# Minibinder mutants against Halomonas heme oxygenase

Target, heme oxygenase from Halomonas: MSPPTPPLARQLRDATRDAHRALDRHPALQCLLAPTLTREAYGASLLALYPAHAELENRILREIARLGLRLRVPRRLPRLIDDLGSLGLTPRTLASQAATSSASPAILAGELYVLEGSRLGGQMIGGRLRRTLGSGAPHTFFCLEMAPEEWPRRLLELEALCPPGERGAAVAGARAAFDRFREQLDRRFPG

Starting binder: MSKEEKRKKLLKEVEEDYKEIKKELEEKLKKYNMTEEEARGPWFDGIIGYLEYLERLIKKLKE

Backbone model:
Amino acid sequence: MSPPTPPLARQLRDATRDAHRALDRHPALQCLLAPTLTREAYGASLLALYPAHAELENRILREIARLGLRLRVPRRLPRLIDDLGSLGLTPRTLASQAATSSASPAILAGELYVLEGSRLGGQMIGGRLRRTLGSGAPHTFFCLEMAPEEWPRRLLELEALCPPGERGAAVAGARAAFDRFREQLDRRFPG
Amino acid sequence: MSKEEKRKKLLKEVEEDYKEIKKELEEKLKKYNMTEEEARGPWFDGIIGYLEYLERLIKKLKE
Repeated sequence: MSPPTPPLARQLRDATRDAHRALDRHPALQCLLAPTLTREAYGASLLALYPAHAELENRILREIARLGLRLRVPRRLPRLIDDLGSLGLTPRTLASQAATSSASPAILAGELYVLEGSRLGGQMIGGRLRRTLGSGAPHTFFCLEMAPEEWPRRLLELEALCPPGERGAAVAGARAAFDRFREQLDRRFPG
Repeated sequence: MSKEEKRKKLLKEVEEDYKEIKKELEEKLKKYNMTEEEARGPWFDGIIGYLEYLERLIKKLKE
């Protein structure tokens, strides 16, 4: 039996439910589940995901390093780039991250909740892609699995990262991350 | 192919996909010791929403 969900993770889940649903049910992600998925639609989805994912993953890794944290966050951005390259697509150059988003550990916890949660949910997408696109399809981004104990451990790490009284900042960080994905999908996915 | 033949083919394909996705979802929920209600919050809500869409489509195609 898994340990109970820590208080921060419960608050993040509850406070971000609508933003998460809006993202998860976006046409750019829903199309990945359909048996009619084409390579063109798949490529469009990956291109639409790239800016927000790259921004979030790079920021989290920079902040982990800056804060000297001993968090292990698996990198999926190289896989996304490889998959795009195998489809013959070049992602648009990342906009400069000139904004001074000096993330507190609390904000980082919220951002990491979103990044790692996307890996958890992405496993279902990865399984579907293998069936719909075949064995030669470039689908390594969605295939980085998570062990059963890995998610509960991550949630405890988020709890330890967020100082008492700063859960509001973690919520704000998570909401901003979900909204950024949705905004980029709205802007970049044609359907 | 006739319109009715296309409809019957689509229904069969949608039913097969529904069963596959439902089975995979159940396996993941078991893997992480989650109920479907718990999963609606964090990470599988998109999958659940897609299953709901397929349920509606199946109903419509059988009418």

Every structure and binding outcome here came from computation, not experiment.

## Helix contacts around target Leu33 and His20

The first mutant, Tyr50Ile, replaced a tyrosine on binder helix 3 that rested against target Leu33 and Ala34. It ranked far worse than the start, which stayed the current lead. The complex could not be modelled with confidence. A short, branched isoleucine probably could not cover the surface reached by the aromatic ring.

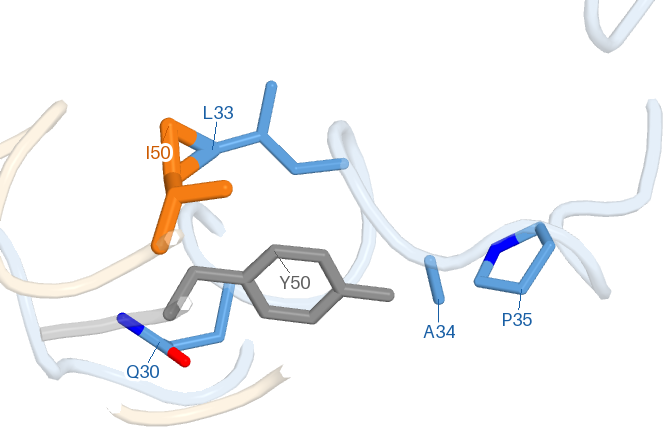
Tyr50Ile, with the old side chain in gray, the new one in orange, and target Gln30, Leu33, Ala34 and Pro35 in blue. In every panel, a dashed line is a polar contact in that particular model; the text follows the consensus of the predictions, so the two can differ.

Asp17His/Gly41Ala altered binder helices 1 and 2. Asp17 had touched target Pro35 and formed a salt bridge with Arg128, while the Gly41 backbone had hydrogen-bonded to target His20. The pair was predicted to improve binding and became the current lead. His17 kept the Pro35 contact, Ala41 leaned on target Arg13, and binder Glu24 took up a bridge to Arg128. Added packing may have helped, but neither change was tested alone.

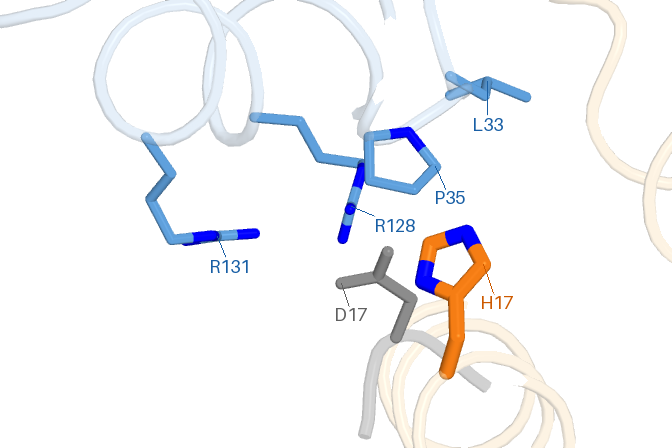
Asp17His with target Leu33, Pro35, Arg128 and Arg131.

Glu20Leu/Tyr50Gln replaced a helix 1 glutamate paired with target Arg128, along with the ring lying on target Leu33 and Ala34. Predicted affinity was far lower, and both changes were dropped. No reliable binding geometry emerged. Loss of the ring was the likelier cause, given Tyr50Ile, although Glu20Leu could have contributed.

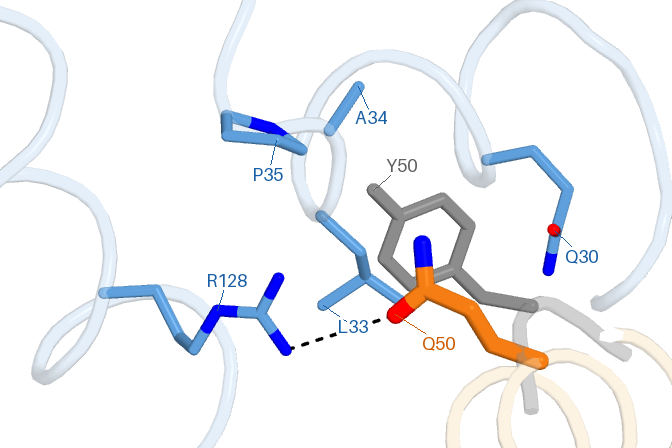
Tyr50Gln with target Gln30, Leu33, Ala34, Pro35 and Arg128.

Tyr50Ile was then made in the His17/Ala41 background, again taking the ring off target Leu33 and Ala34. This mutant ranked far worse than the current lead and could not be placed confidently on the target. The changes at 17 and 41 apparently did not relieve the dependence on tyrosine.

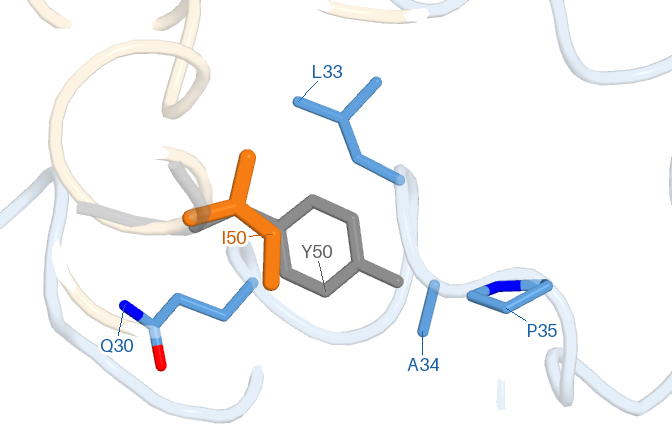
Tyr50Ile with target Gln30, Leu33, Ala34 and Pro35.

## The polar edge near target Arg21 and Arg25

Arg40Ala removed a positive charge on binder helix 2 that sat close to target Arg21; the residue's backbone had bonded to target His20. Predicted binding was essentially unchanged, so Arg40 stayed. Ala40 preserved the backbone bond, and the backbone of binder Phe44 also bonded to His20. Any repulsion between the arginines seemed to cost little.

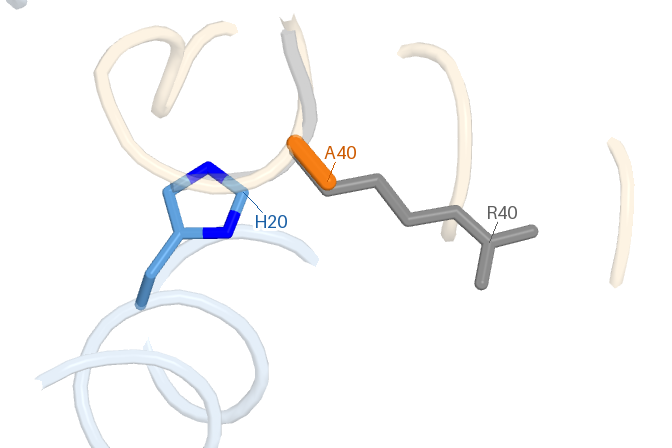
Arg40Ala with target His20.

Gly49Asn added a side chain on helix 3, where the glycine backbone had hydrogen-bonded to target Asp24. The change was predicted to impair binding and was set aside. Asn49 bonded to target Arg21 instead, and binder Glu52 lost its salt bridge to target Arg25. Glycine may have allowed a close backbone approach that asparagine obstructed.

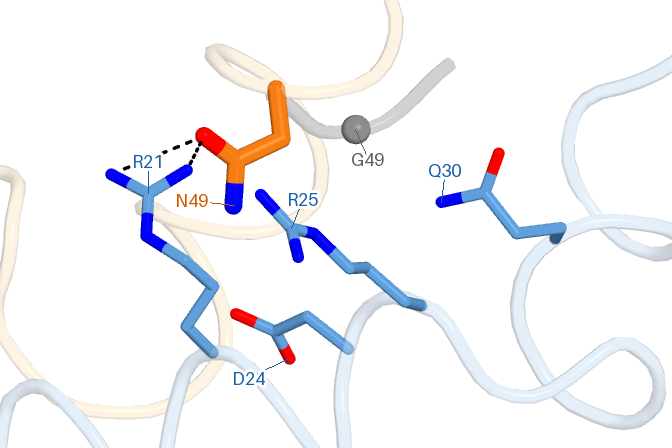
Gly49Asn with target Arg21, Asp24, Arg25 and Gln30.

One turn further along, Tyr53Asn replaced a tyrosine with no lasting target contact. The mutant ranked better and became the current lead. Asn53 only grazed target Gln30, binder Trp43 gained packing against target His20, and the Glu52 bridge was lost here too. The contacts at position 53 did not explain the gain; removing an unused ring may have let the binder settle differently.

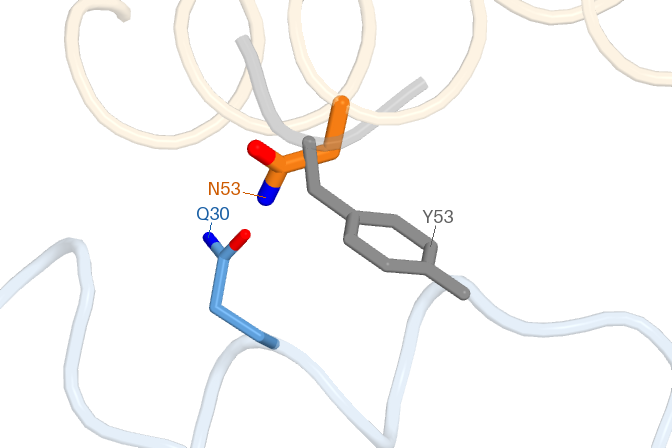
Tyr53Asn with target Gln30.

## The binder loop and neighbouring helix 1

Pro42Glu changed the loop between helices 2 and 3, where proline had only brushed target His20. Predicted affinity was higher, and Glu42 joined the current lead. The glutamate lay against target Arg13 and Tyr113 and hydrogen-bonded to the tyrosine. Binder Trp43 reached target Trp151, while binder Ala41 traded its Arg13 contact for a backbone bond to target Arg17. An acid plausibly suited this arginine-rich spot, though freeing the loop from proline could have mattered as much.

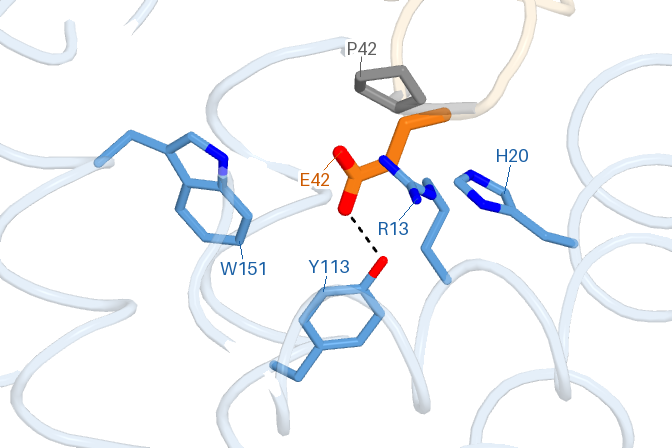
Pro42Glu with target Arg13, His20, Tyr113 and Trp151.

Glu24Arg/Glu42Asp reversed a charge on helix 1 and shortened the loop acid. Glu24 had touched target Met124 and bridged Arg128 and Arg131, while Glu42 had engaged target Arg13 and Tyr113. The pair ranked worse and was not kept. Arg24 lay along target Met124, Gly127 and Arg128 without salt bridges, and Asp42 made only glancing contact with target His20, Tyr113 and Trp151. Charge repulsion, shorter reach or both could have been responsible.

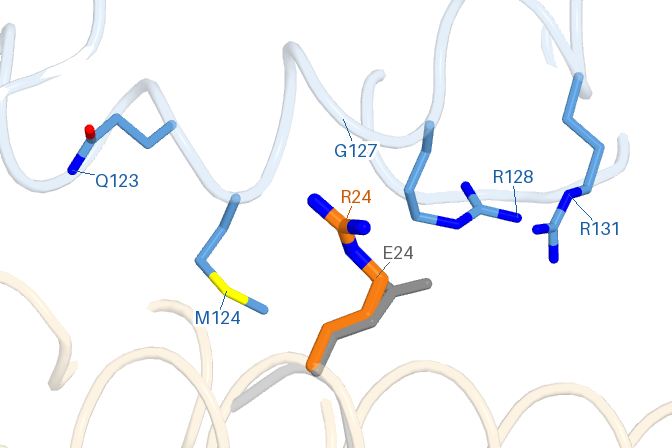
Glu24Arg with target Met124, Gly127, Arg128 and Arg131.

Glu42Ser/Trp43Phe shrank adjacent loop residues. Glu42 had bonded to target Tyr113, and Trp43 had filled a pocket lined by target His20, Tyr113, Val114, Gly117, Ser118, Leu120, Trp151 and Phe178. The mutant ranked about level with the current lead, which was retained. Phe43 kept much of the pocket but lost Val114, Ser118 and Leu120, while Ser42 skimmed target His20 and Asp24. A smaller aromatic ring appeared adequate in this pairing, and the Tyr113 hydrogen bond dispensable, although opposing effects could have cancelled.

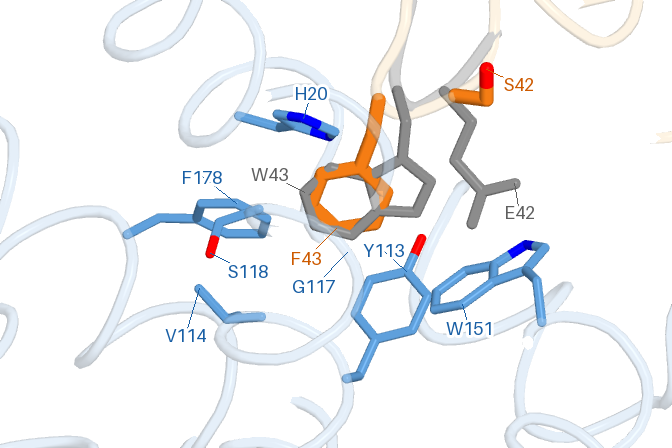
Glu42Ser/Trp43Phe with target His20, Tyr113, Gly117, Trp151 and Phe178.

Trp43Pro took the aromatic ring out of that same pocket. It was predicted to impair binding, so tryptophan stayed. Pro43 touched only target Leu120, and binder Glu42 switched its hydrogen bond from target Tyr113 to Trp151. The vacated pocket was the probable cause, perhaps compounded by proline's restricted backbone.

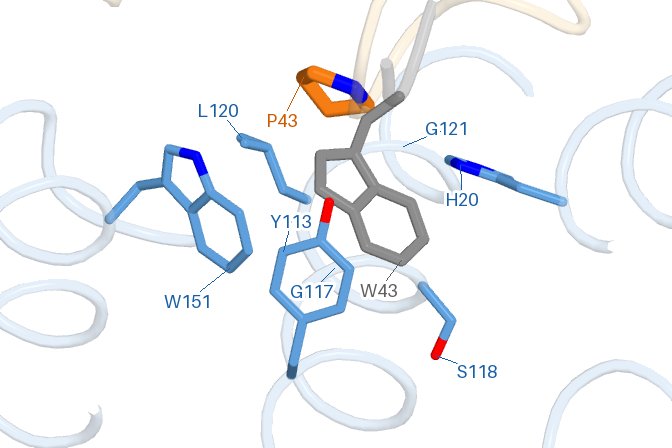
Trp43Pro with target His20, Tyr113, Gly117, Leu120 and Trp151.

On helix 1, Leu25Trp enlarged a residue that had scarcely reached target Met124. Predicted affinity was lower, and leucine was retained. Trp25 did press against Met124, but binder Glu24 lost its own contact there, and binder His17 lost a hydrogen bond to the target Leu33 backbone. The bulky indole may have nudged the helix out of position.

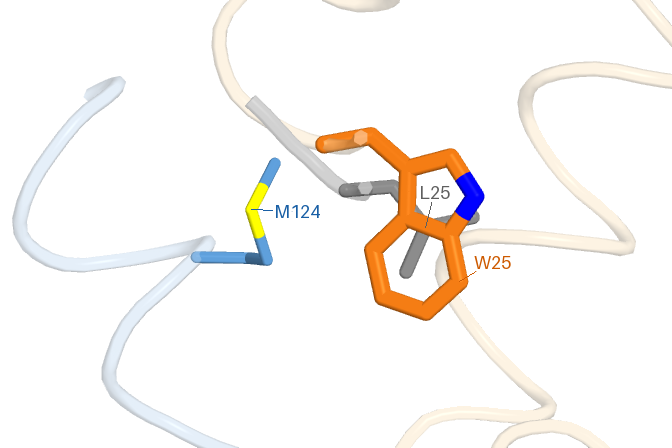
Leu25Trp with target Met124.

Back in the loop, Glu42Lys reversed the charge that lay against target Arg13 and Tyr113. It ranked worse than the current lead and was discarded. Lys42 made only faint contact with target Arg13 and His20, and the bond from binder Ala41 to target Arg17 disappeared. The nearby arginines probably repelled lysine, a penalty that neutral serine would have escaped.

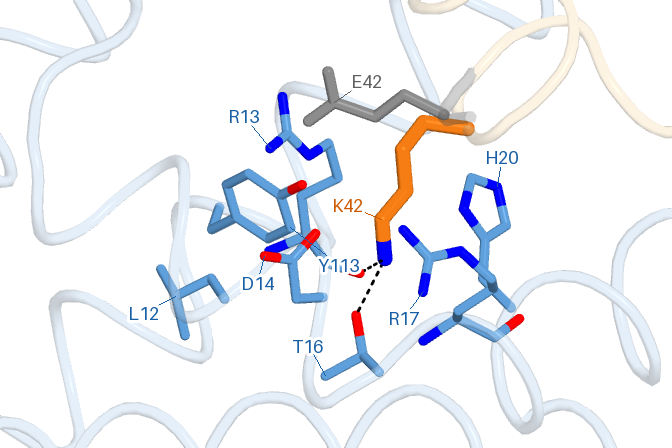
Glu42Lys with target Arg13, Arg17, His20 and Tyr113.

## The surface around target Met124

Phe44Trp enlarged the loop ring that rested on target Leu120 and Met124. Predicted affinity hardly moved, and Phe44 was kept. Trp44 held both contacts, touched target Gly121 and hydrogen-bonded to its backbone. Meanwhile, binder Lys31 and Tyr32 lost hydrogen bonds to target Met146 and Gln123, respectively, so gains and losses may have balanced.

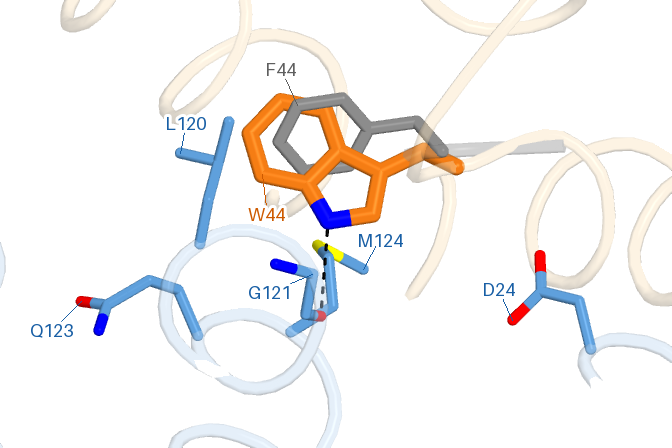
Phe44Trp with target Leu120, Gly121, Gln123 and Met124.

Glu24Asp shortened the helix 1 acid that touched target Met124 and paired with Arg128 and Arg131. The ranking was about the same, leaving the current lead in place. Asp24 still touched Met124 but formed neither salt bridge. Those bridges seemed to add little, as is common for exposed ion pairs competing with water.

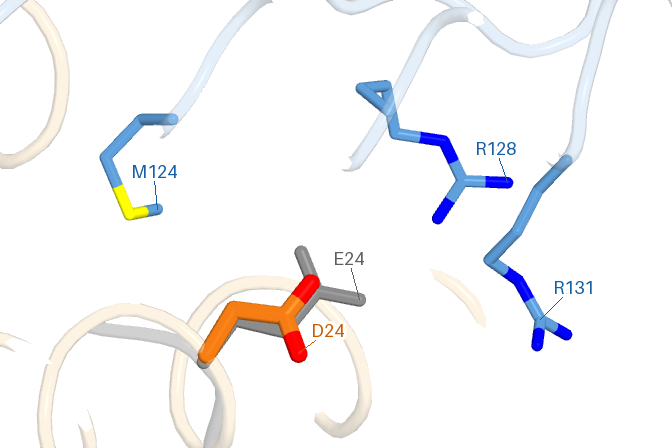
Glu24Asp with target Met124, Arg128 and Arg131.

Lys28Gln neutralized a helix 1 residue lying across target Gln123 and Met124. No clear difference in binding was predicted, and the change was not carried forward. Gln28 hydrogen-bonded to Gln123 and stayed on Met124, where binder Leu25 gained contact as Glu24 lost it. A long polar side chain appeared sufficient, with or without charge.

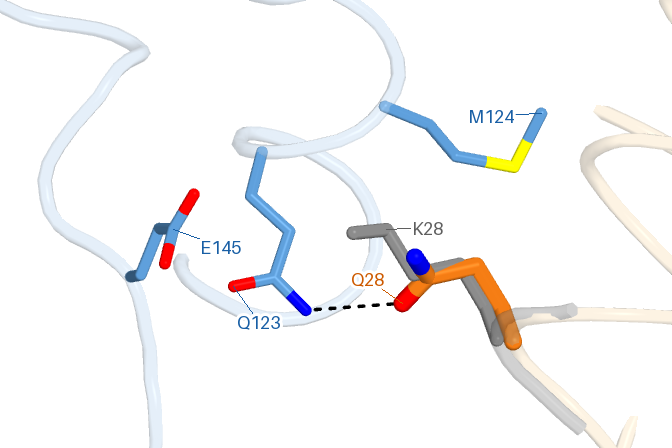
Lys28Gln with target Gln123, Met124 and Glu145.

## The whole interface

The best design overall carried Asp17His/Gly41Ala/Pro42Glu/Tyr53Asn. It ranked far better than the start, and its interface was modelled with confidence.

Final binder: MSKEEKRKKLLKEVEEHYKEIKKELEEKLKKYNMTEEEARAEWFDGIIGYLENLERLIKKLKE

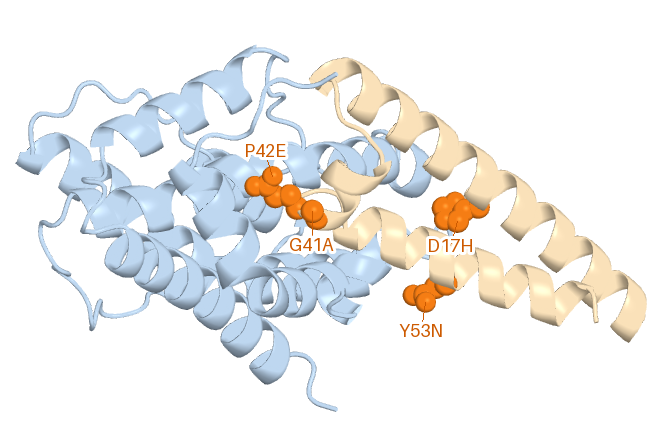
The final complex, with the target in pale blue, the binder in pale orange, and side chains that differ from the start as orange spheres.

The predictions favored a binder with two aromatic anchors: Tyr50 on the target's Leu33 patch, and a ring at position 43 in the pocket formed by target His20, Tyr113, Trp151 and Phe178. Tryptophan served there, as did phenylalanine alongside Ser42. Around the anchors, they favored glutamate at 42, glycine at 49, asparagine over tyrosine at 53, and His17 together with Ala41. Binder Tyr32, Asp45 and Ile47 also contacted the target but were never varied.

The binder face against target Met124 tolerated an acid of either length at 24, lysine or glutamine at 28, and phenylalanine or tryptophan at 44. The predictions argued most strongly against replacing Tyr50, and also against proline at 43, tryptophan at 25, and positive charge beside the target's arginines at 42 and possibly 24.